# Reading an antibody interface on an S23 ribosomal protein

Our target was an S23 ribosomal protein from the Parcubacteria group, possibly a single domain of it. The site was largely helical, with leucines lying beside arginines and other polar side chains.

The target sequence: MAYFHQDLTQAKWNALPKDKQILNVASELLRARNSLAHGYDDNFHNSMDRALELIDLSLNDRQQWLGGSLKELLRFREYLAGFYQARKPADDFSKLIENFLLFHPQSSLVRL

The starting antibody Fv: VH: EVQLVESGGGLVQPGGSLRLSCAASGFTSTFAIAHWVRQAPGKGLEWVASIFTLWGYTSYADSVKGRFTISADTSKNTAYLQMNSLRAEDTAVYYCARQDILEDDYLTLYWGQGTLVTVSS VL: DIQMTQSPSSLSASVGDRVTITCRASQSIGDDLAWYQQKPGKAPKLLIYSAYFLQSGVPSRFSGSRSGTDFTLTISSLQPEDFATYYCQQFDFANNLSLTFGQGTKVEIK

Modelled complex:
């Protein structure tokens, strides 16, 4: 059972397609960015806790997060945790969200 | 300045098809979401469909699933709504709306002025 | 799926009155709520974003607040140009990129 998301189990999370998992994480990151931009420190940390919990659920979804995508998500988690304790500009956090949204398989399309 | 111009509305018979277009100017974003929102005469706003252009990810209201298709052409900065199997209850003004989720206020929508679709015998 | 329950559906008020409109979300949405004004034949116009913040050019008589899943739009002193229909709107990136609107509140002259 997830600590910050009541009634969310690993099995329920794994039933979501990878793109839905990414959308849910991105939603919490966007809320955190809004809170940071408006100086709502408690709301920022709450959204960060929720985002980290969802990322940890995705890291345990071994059927959908494999090889390179798993390594990228682990590195993202490490980088995101670095923002947890620091008060950084919202623009820096926006770049973090941008990088996360690029994890989607279609977003790595070959240039024609 | 962001401008959205809808086109393609008109009168169509039940069971017919229509394609709406929403051309944007002054708005370029890798992280744009395009929405279609409709308003039946005298009624409230009803979300219809959305596309996240980076992923090509689409979503639809239950009332239009299987009949409507949203798409985008990023080279033309244009979103489309293909409406098939039209019904009288689809009669509405159709608004296009756009957002960039990486703007400072990612909830801000830019709206077009709407295009009227009338489904009548 | 997130539902927005807006109340009242209509109200009558006089110029100078304080007007309060509420929306309740069916689950937690944080501050991800906007308020719109719409006049007949026009597209909706943004008033309040992120539950609290005035859009540029919006008069300070408009304000927004949140308590849990309850959101409030307040017009502190109603002006003649404020007779319109008001909608709350949420956007949930995770909820299938959907926009969810309240049913609307028509503010009419008494």
């Amino acid at each position: 059972m997830a600590y910050f998301h009541q009634d969310l189990t690993q099995a329920k999370w794994n039933a979501l397609p990878k793109d839905k998992q990414i959308l849910n994480v991105a939603s919490e990151l966007l809320r955190a960015r809004n809170s940071l931009a408006h100086g709502y420190d408690d709301n920022f940390h709450n959204s960060m806790d929720r985002a980290l919990e969802l990322i940890d659920l995705s890291l345990n979804d071994r059927q959908q997060w494999l090889g390179g995508s798993l390594k990228e998500l682990l590195r993202f988690r490490e980088y995101l945790a670095g923002f947890y304790q620091a008060r950084k500009p919202a623009d820096d956090f926006s770049k973090l969200i941008e990088n996360f949204l690029l994890f989607h398989p279609q977003s790595s399309l070959v240039r024609l | 300045e962001v401008q959205l111009v809808e086109s393609g509305g008109g009168l169509v018979q039940p069971g017919g098809s229509l394609r709406l277009s929403c051309a944007a100017s002054g708005f370029t974003s890798t992280f744009a979401i395009a929405h279609w929102v409709r308003q039946a005469p005298g009624k409230g706003l009803e979300w219809v469909a959305s596309i996240f252009t980076l992923w090509g990810y689409t979503s639809y209201a239950d009332s239009v699933k299987g009949r409507f298709t949203i798409s985008a052409d990023t080279s033309k900065n244009t979103a489309y709504l293909q409406m098939n199997s039209l019904r009288a209850e689809d009669t509405a003004v159709y608004y296009c709306a756009r957002q960039d989720i990486l703007e400072d206020d990612y909830l801000t929508l830019y709206w077009g002025q709407g295009t009227l679709v009338t489904v009548s015998s | 799926d997130i539902q927005m329950t807006q109340s009242p559906s209509s109200l009558s008020a006089s110029v100078g009155d304080r007007v309060t409109i509420t929306c309740r979300a069916s689950q937690s949405i944080g501050d991800d709520l906007a308020w719109y004004q719409q006049k007949p034949g026009k597209a909706p116009k943004l008033l309040i974003y992120s539950a609290y913040f005035l859009q540029s050019g919006v008069p300070s008589r408009f304000s927004g607040s949140r308590s849990g899943t309850d959101f409030t739009l307040t017009i502190s002193s109603l002006q003649p140009e404020d007779f319109a229909t008001y909608y709350c709107q949420q956007f949930d990136f995770a909820n299938n990129l959907s926009l969810t609107f309240g049913q609307g509140t028509k503010v009419e002259i008494k």

Every structure and binding change you will see was predicted for that variant, and none was measured. Numbering runs sequentially along each chain. Binder residues carry VH or VL, and unprefixed ones, like Arg31, are the target's. Each step mutated the template, meaning the best design so far.

## 1. VH 106 and VL 49

We begin with VH tyrosine 106 to phenylalanine and VL tyrosine 49 to aspartate, a variant predicted to bind more strongly than the start. It became the template. The CDR-H3 ring kept Leu30 and traded Asn34 for Arg31, while the VL framework residue only grazed the target before and after. The pose shifted, and VH Asp105 gained a hydrogen bond to His38, which may have helped.

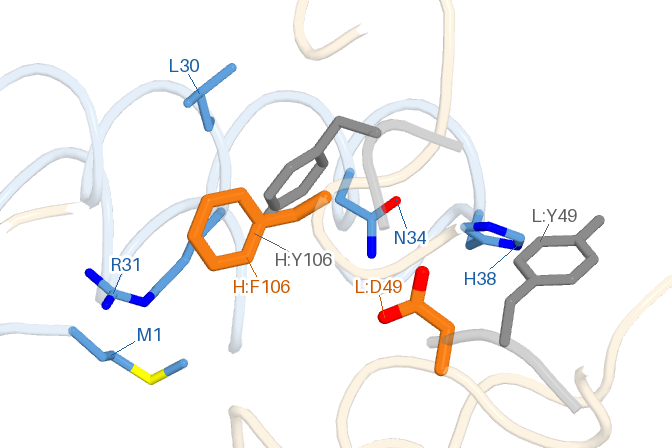
VH tyrosine 106 to phenylalanine and VL tyrosine 49 to aspartate near Leu30, Arg31, Asn34 and His38, with old side chains gray, new ones orange and target residues blue. Only one of the repeated predictions is pictured each time, with dashes for its possible hydrogen bonds; the text goes by what most predictions agree on, which may be fewer bonds.

## 2. VH 55 and VL 50

With VH tryptophan 55 to histidine and VL serine 50 to asparagine, the binder was expected to bind less avidly. The CDR-H2 tryptophan had covered Asp19, Ile22, Leu23 and His104, whereas the smaller histidine made only glancing contacts. VL Asn50 also lost the serine's hydrogen bond to Asn34.

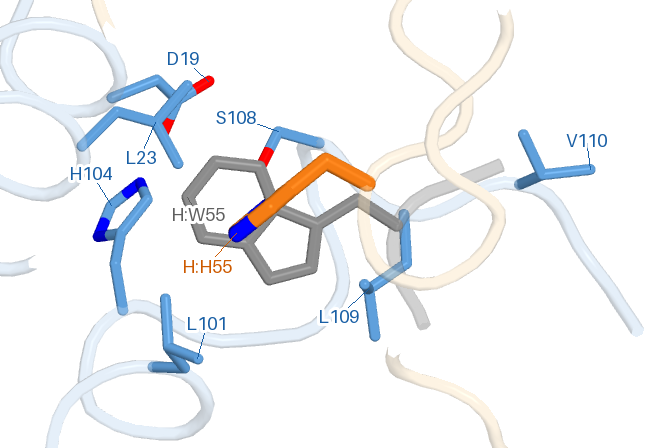
VH tryptophan 55 to histidine near Asp19, Leu23 and His104.

## 3. VL 29 and 93

VL isoleucine 29 to alanine with VL phenylalanine 93 to histidine seemed, in the model, to bind far less strongly. No reliable pose emerged. The CDR-L3 phenylalanine had rested on Leu23, Ser27 and Leu30, a mostly greasy patch that may disfavor histidine. The isoleucine had no consistent contact but could have supported its loop.

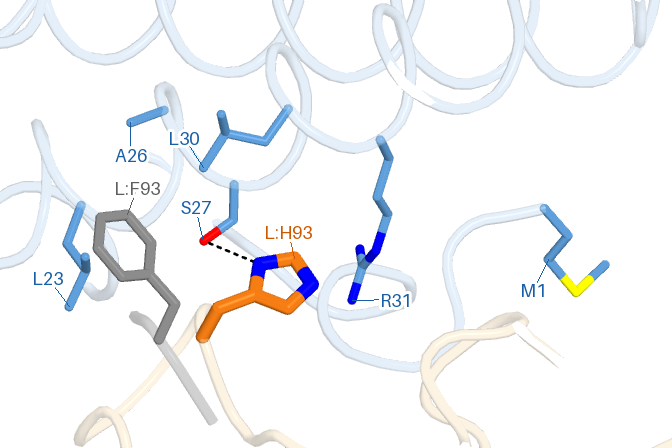
VL phenylalanine 93 to histidine near Leu23, Ser27 and Leu30.

## 4. VH 55 and 104, VL 93

VH tryptophan 55 to histidine, VH aspartate 104 to asparagine and VL phenylalanine 93 to asparagine made for a far worse predicted binder. The model could not place it confidently. Two rings covering Leu23 had become smaller and more polar, and a charge near Arg33 was gone, so several causes were plausible.

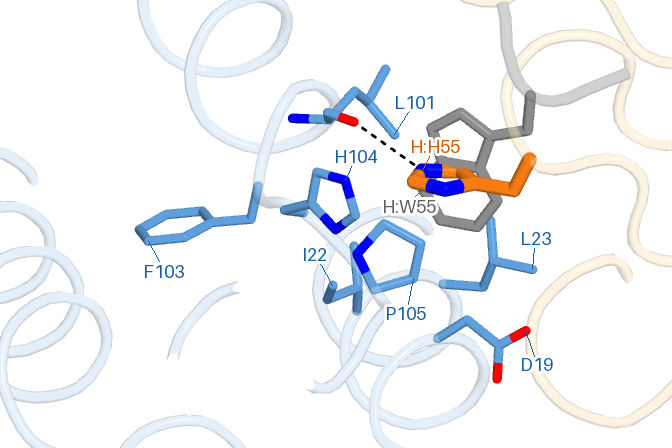
VH tryptophan 55 to histidine near Ile22, Leu23 and His104.

## 5. VH 31 and 53, VL 91

Our calculations indicated that VH phenylalanine 31 to leucine, VH threonine 53 to alanine and VL phenylalanine 91 to glycine disfavored complex formation. In CDR-H1, leucine kept Glu98 but lost the ring's contact with Leu101. The other two positions had lacked steady contacts, though glycine might have loosened CDR-L3.

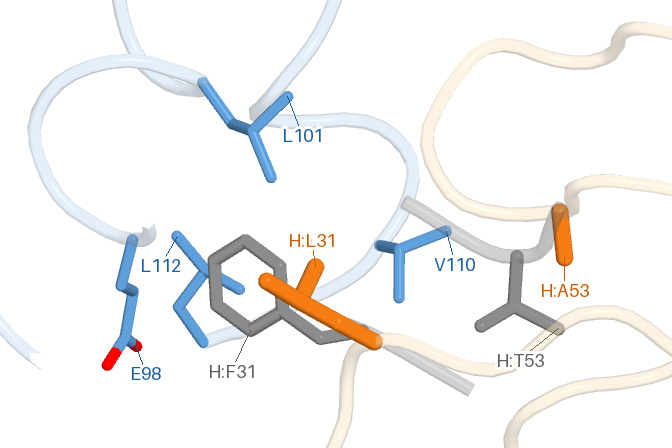
VH phenylalanine 31 to leucine and VH threonine 53 to alanine near Glu98, Leu101 and Val110.

## 6. VL 53 and 94

With VL phenylalanine 53 to leucine and VL alanine 94 to arginine, the modelled complex seemed more loosely bound. In CDR-L2, leucine held His38 and Tyr40 but let go of Asn34. The arginine lost alanine's contact with Leu23 and brought positive charge close to Arg31, probably a repulsive pairing.

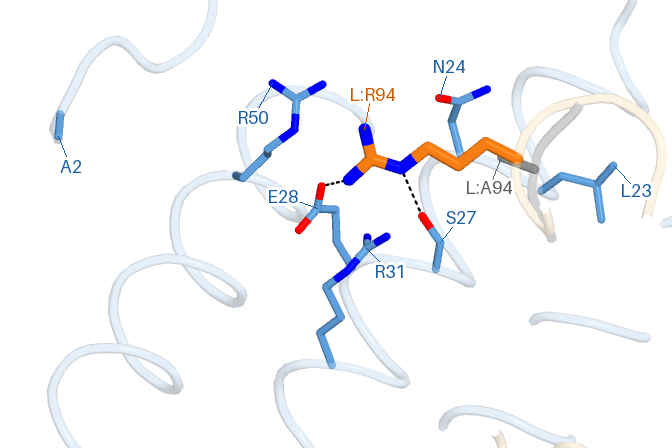
VL alanine 94 to arginine near Leu23, Asn24 and Arg31.

## 7. VH 54 and VL 93

Next came VH leucine 54 to valine and VL phenylalanine 93 to tryptophan, computed to bind less strongly. Valine lost the leucine's faint contacts, and the pose shifted. Tryptophan actually added Ala26 and a hydrogen bond to the Leu23 backbone, so the contacts did not readily explain the decline.

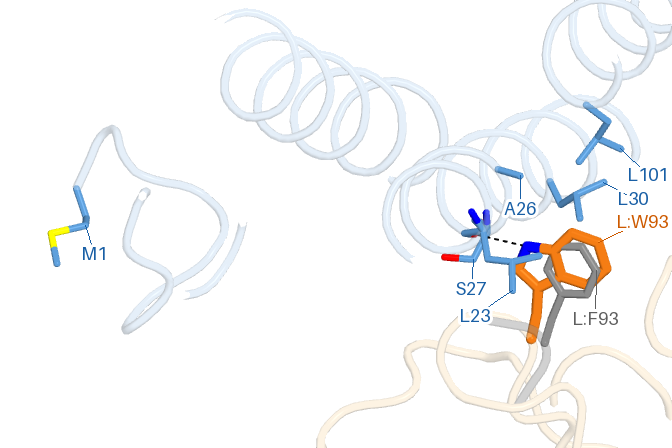
VL phenylalanine 93 to tryptophan near Leu23, Ala26, Ser27 and Leu30.

## 8. VH 30 and 57, VL 93

The binder with VH threonine 30 to serine, VH tyrosine 57 to asparagine and VL phenylalanine 93 to leucine was expected to bind more avidly, and became the template. Yet VH Asn57 gave up the tyrosine's contacts with Lys20 and Leu23, VL Leu93 retained only Leu23, and VH position 30 stayed out of contact. A backbone hydrogen bond to Lys20 passed from VL Asn95 to VL Ala94. None of this clearly accounted for the gain.

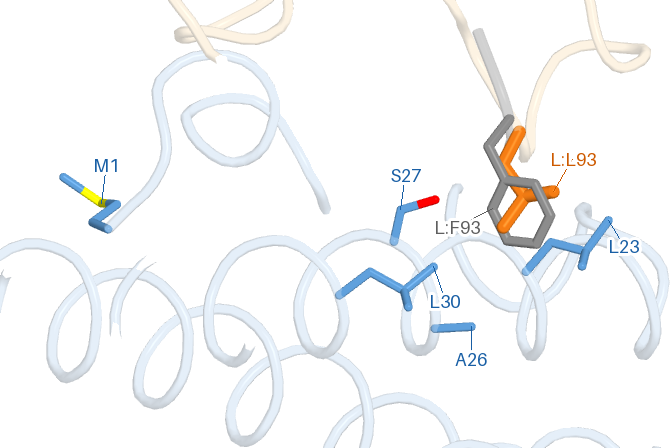
VL phenylalanine 93 to leucine near Leu23, Ser27 and Leu30.

## 9. VH 55 and 101, VL 50

VH tryptophan 55 to tyrosine, VH isoleucine 101 to tryptophan and VL serine 50 to tyrosine appeared to weaken predicted binding greatly. No dependable pose remained. The original tryptophan had also hydrogen-bonded to the Leu101 backbone, which tyrosine might not reproduce, and the added bulk could have crowded Leu30 and Asn34.

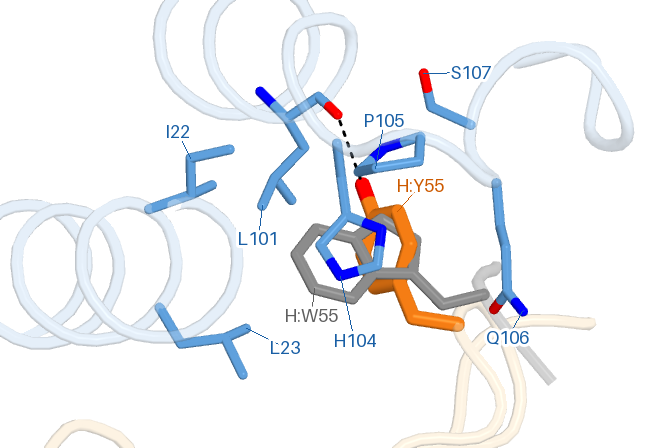
VH tryptophan 55 to tyrosine near Ile22, Leu23, Leu101 and His104.

## 10. VH 101 and 105

Against the target, VH isoleucine 101 to leucine with VH aspartate 105 to lysine made for a worse predicted binder. Leucine preserved the packing on Leu30. Lysine, longer and oppositely charged, lost the aspartate's contact with Asn34 and hydrogen bond to His38, making it the likelier cause.

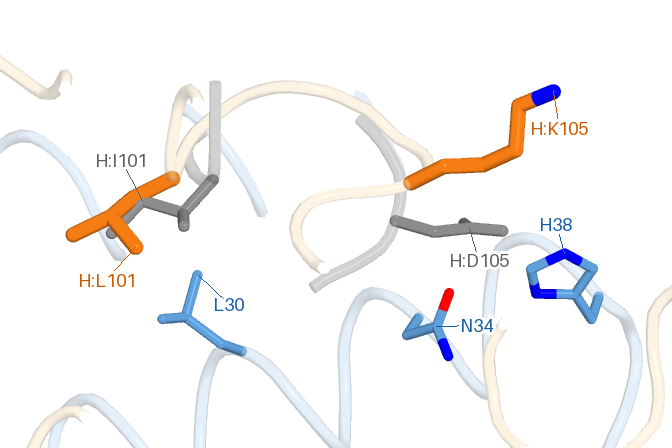
VH isoleucine 101 to leucine and VH aspartate 105 to lysine near Leu30, Asn34 and His38.

## 11. VH 52, VL 32 and 49

By our calculations, VH phenylalanine 52 to tyrosine, VL aspartate 32 to glutamate and VL aspartate 49 to serine strongly disfavored complex formation. The pose became uncertain. The phenylalanine had lain against Leu101, where a hydroxyl might fit poorly, and VL Asp32 had formed a salt bridge with Arg31. VL Asp49 had merely brushed Asn34.

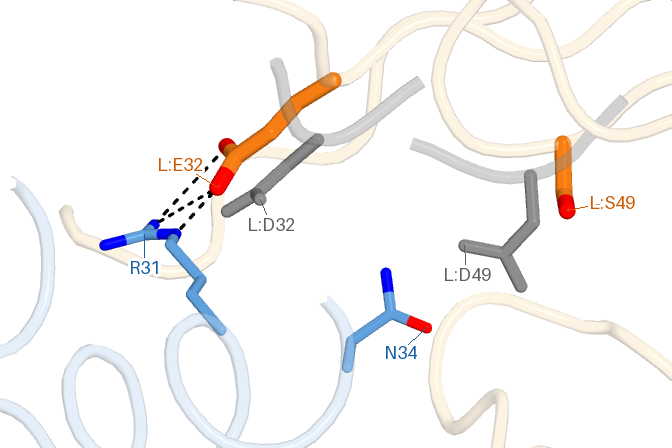
VL aspartate 32 to glutamate and VL aspartate 49 to serine near Arg31 and Asn34.

## 12. VH 106 and VL 53

With VH phenylalanine 106 to tyrosine and VL phenylalanine 53 to tyrosine, the modelled complex seemed about as tightly bound, and the template stayed. VH Tyr106 kept Leu30 and added Arg31 and a hydrogen bond to Ser27, while VL Tyr53 kept Asn34, His38 and Tyr40. Both sites apparently had room for a hydroxyl.

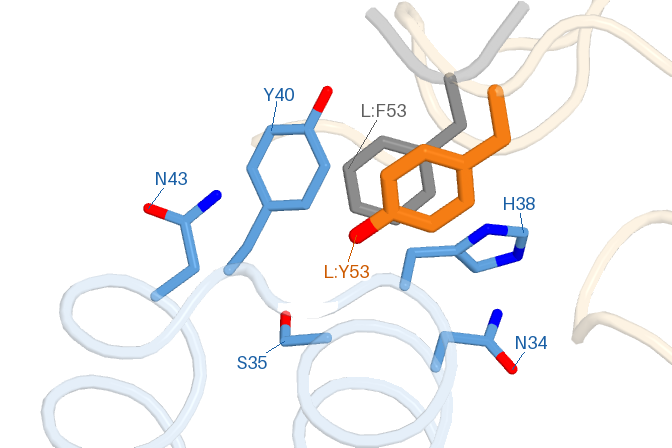
VL phenylalanine 53 to tyrosine near Asn34, His38 and Tyr40.

## 13. VH 54 and VL 32

The variant combining VH leucine 54 to valine and VL aspartate 32 to glutamate was predicted to bind far less strongly. Valine traded Leu101 for Val110. Glutamate kept the Arg31 salt bridge, but the pose shifted and VH Asp105 lost Asn34 and His38. Perhaps the longer acid held its partner at the expense of the wider fit.

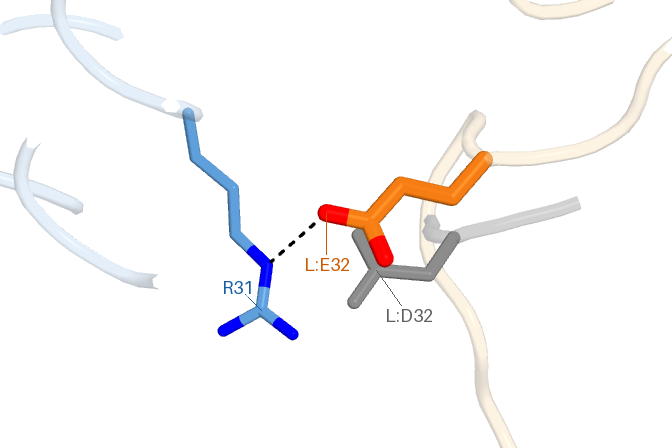
VL aspartate 32 to glutamate beside Arg31.

## 14. VL 30 and 53

With VL glycine 30 to tyrosine and VL phenylalanine 53 to tyrosine, the binder was expected to bind more avidly, and became the template. Where glycine had made no steady contact, the CDR-L1 tyrosine lay against Arg31 and Arg50, and aromatic rings pair well with arginine. Hydrogen bonds also appeared from VL Asp31 to Asn43 and VL Asp92 to Ser27. VL Tyr53 kept His38 and Tyr40 but lost Asn34. Since it had featured in the neutral step 12, VL Tyr30 was the likelier contributor.

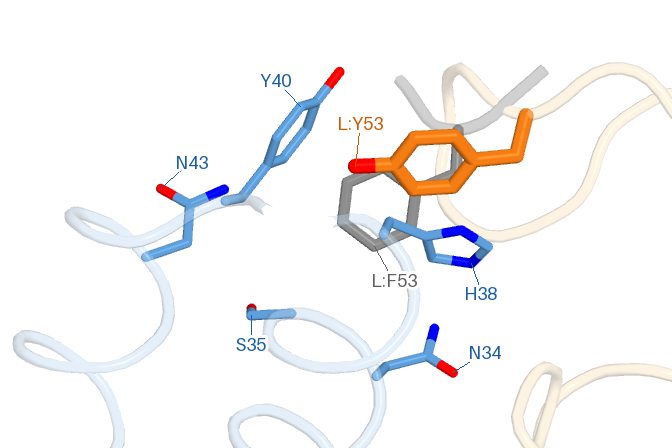
VL phenylalanine 53 to tyrosine near Asn34, His38, Tyr40 and Asn43.

## 15. VH 53 and VL 94

VH threonine 53 to leucine with VL alanine 94 to glycine seemed to leave predicted binding about the same, and was not kept. The VH position stayed clear of the target. Glycine only skimmed Asn24 and Ser27, where alanine had packed and made a backbone hydrogen bond, suggesting these contacts were dispensable.

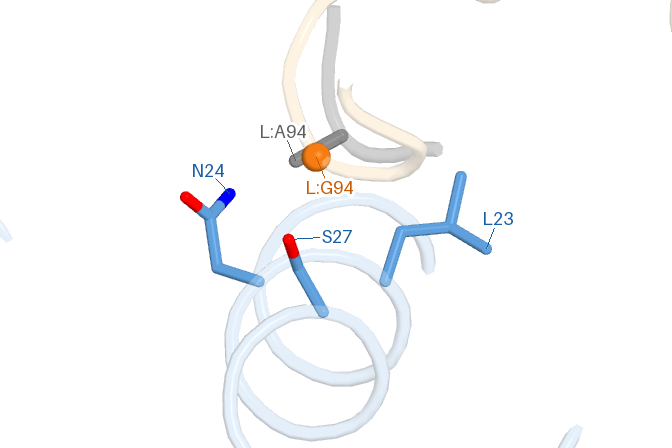
VL alanine 94 to glycine near Leu23, Asn24 and Ser27.

## 16. VH 101 and 105, VL 30

VH isoleucine 101 to valine, VH aspartate 105 to glutamate and VL tyrosine 30 to serine made for a far worse predicted binder. Valine still touched Leu30, and glutamate still bonded to His38. Serine, however, no longer reached Arg50, and VL Asp31 lost Asn43, which pointed toward the missing ring.

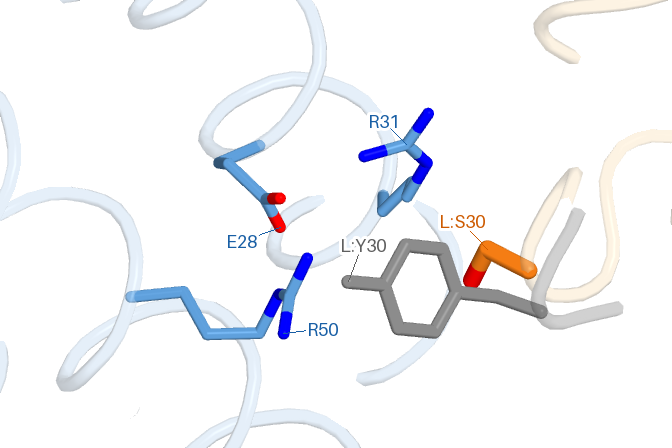
VL tyrosine 30 to serine near Arg31 and Arg50.

## 17. VH 106 and VL 30

Our calculations indicated that VH phenylalanine 106 to aspartate with VL tyrosine 30 to asparagine strongly disfavored complex formation. Aspartate hardly reached Leu30, Arg31 and Asn34, where the ring had packed, and asparagine kept Arg31 but lost Arg50. Small polar groups seemed poor substitutes for these aromatic surfaces.

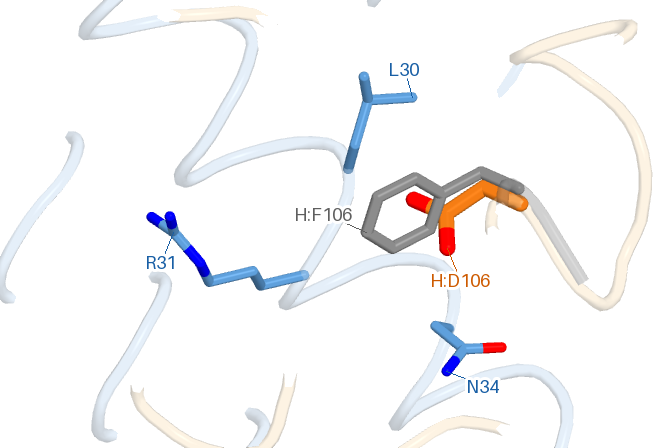
VH phenylalanine 106 to aspartate near Leu30, Arg31 and Asn34.

## What the predictions favored

The best design was the template from step 14, carrying the mutations of steps 1, 8 and 14. It had a confidently modelled interface and was predicted to bind far better than the start.

Its sequence: VH: EVQLVESGGGLVQPGGSLRLSCAASGFTSSFAIAHWVRQAPGKGLEWVASIFTLWGNTSYADSVKGRFTISADTSKNTAYLQMNSLRAEDTAVYYCARQDILEDDFLTLYWGQGTLVTVSS VL: DIQMTQSPSSLSASVGDRVTITCRASQSIYDDLAWYQQKPGKAPKLLIDSAYYLQSGVPSRFSGSRSGTDFTLTISSLQPEDFATYYCQQFDLANNLSLTFGQGTKVEIK

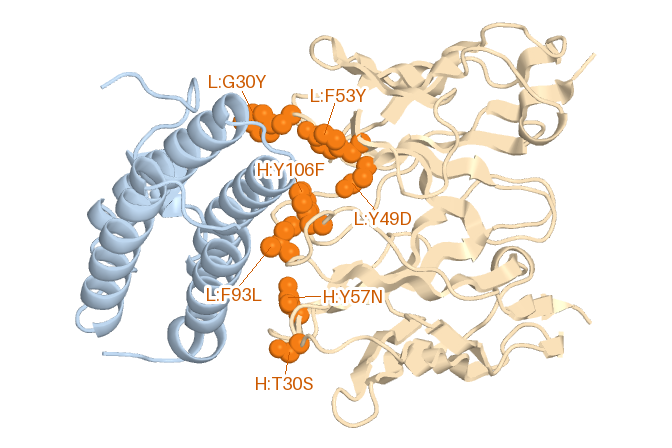
The whole final complex, with the target pale blue, the binder pale orange and side chains differing from the start as orange spheres.

So what did this target want? Because mutations came in groups, the answer is an inference. The predictions favored nonpolar cover for its leucines: VH Trp55 over Ile22 and Leu23, VH Phe31 and VH Leu54 on Leu101, VL Leu93 on Leu23 and Leu30, and an aromatic ring at VH position 106 on Leu30. They also favored VL Tyr30 against Arg31 and Arg50, and either phenylalanine or tyrosine at VL position 53, beside His38 and Tyr40.

For the polar surface, they favored short acids: VL Asp32 and VL Asp92 at Arg31, VH Asp104 at Arg33, and VH Asp105 at His38. The things to avoid were positive charge near Arg31 or in place of VH Asp105, glutamate at VL position 32, and smaller polar residues at VH positions 55 and 106 or VL position 93, or in place of VL Tyr30.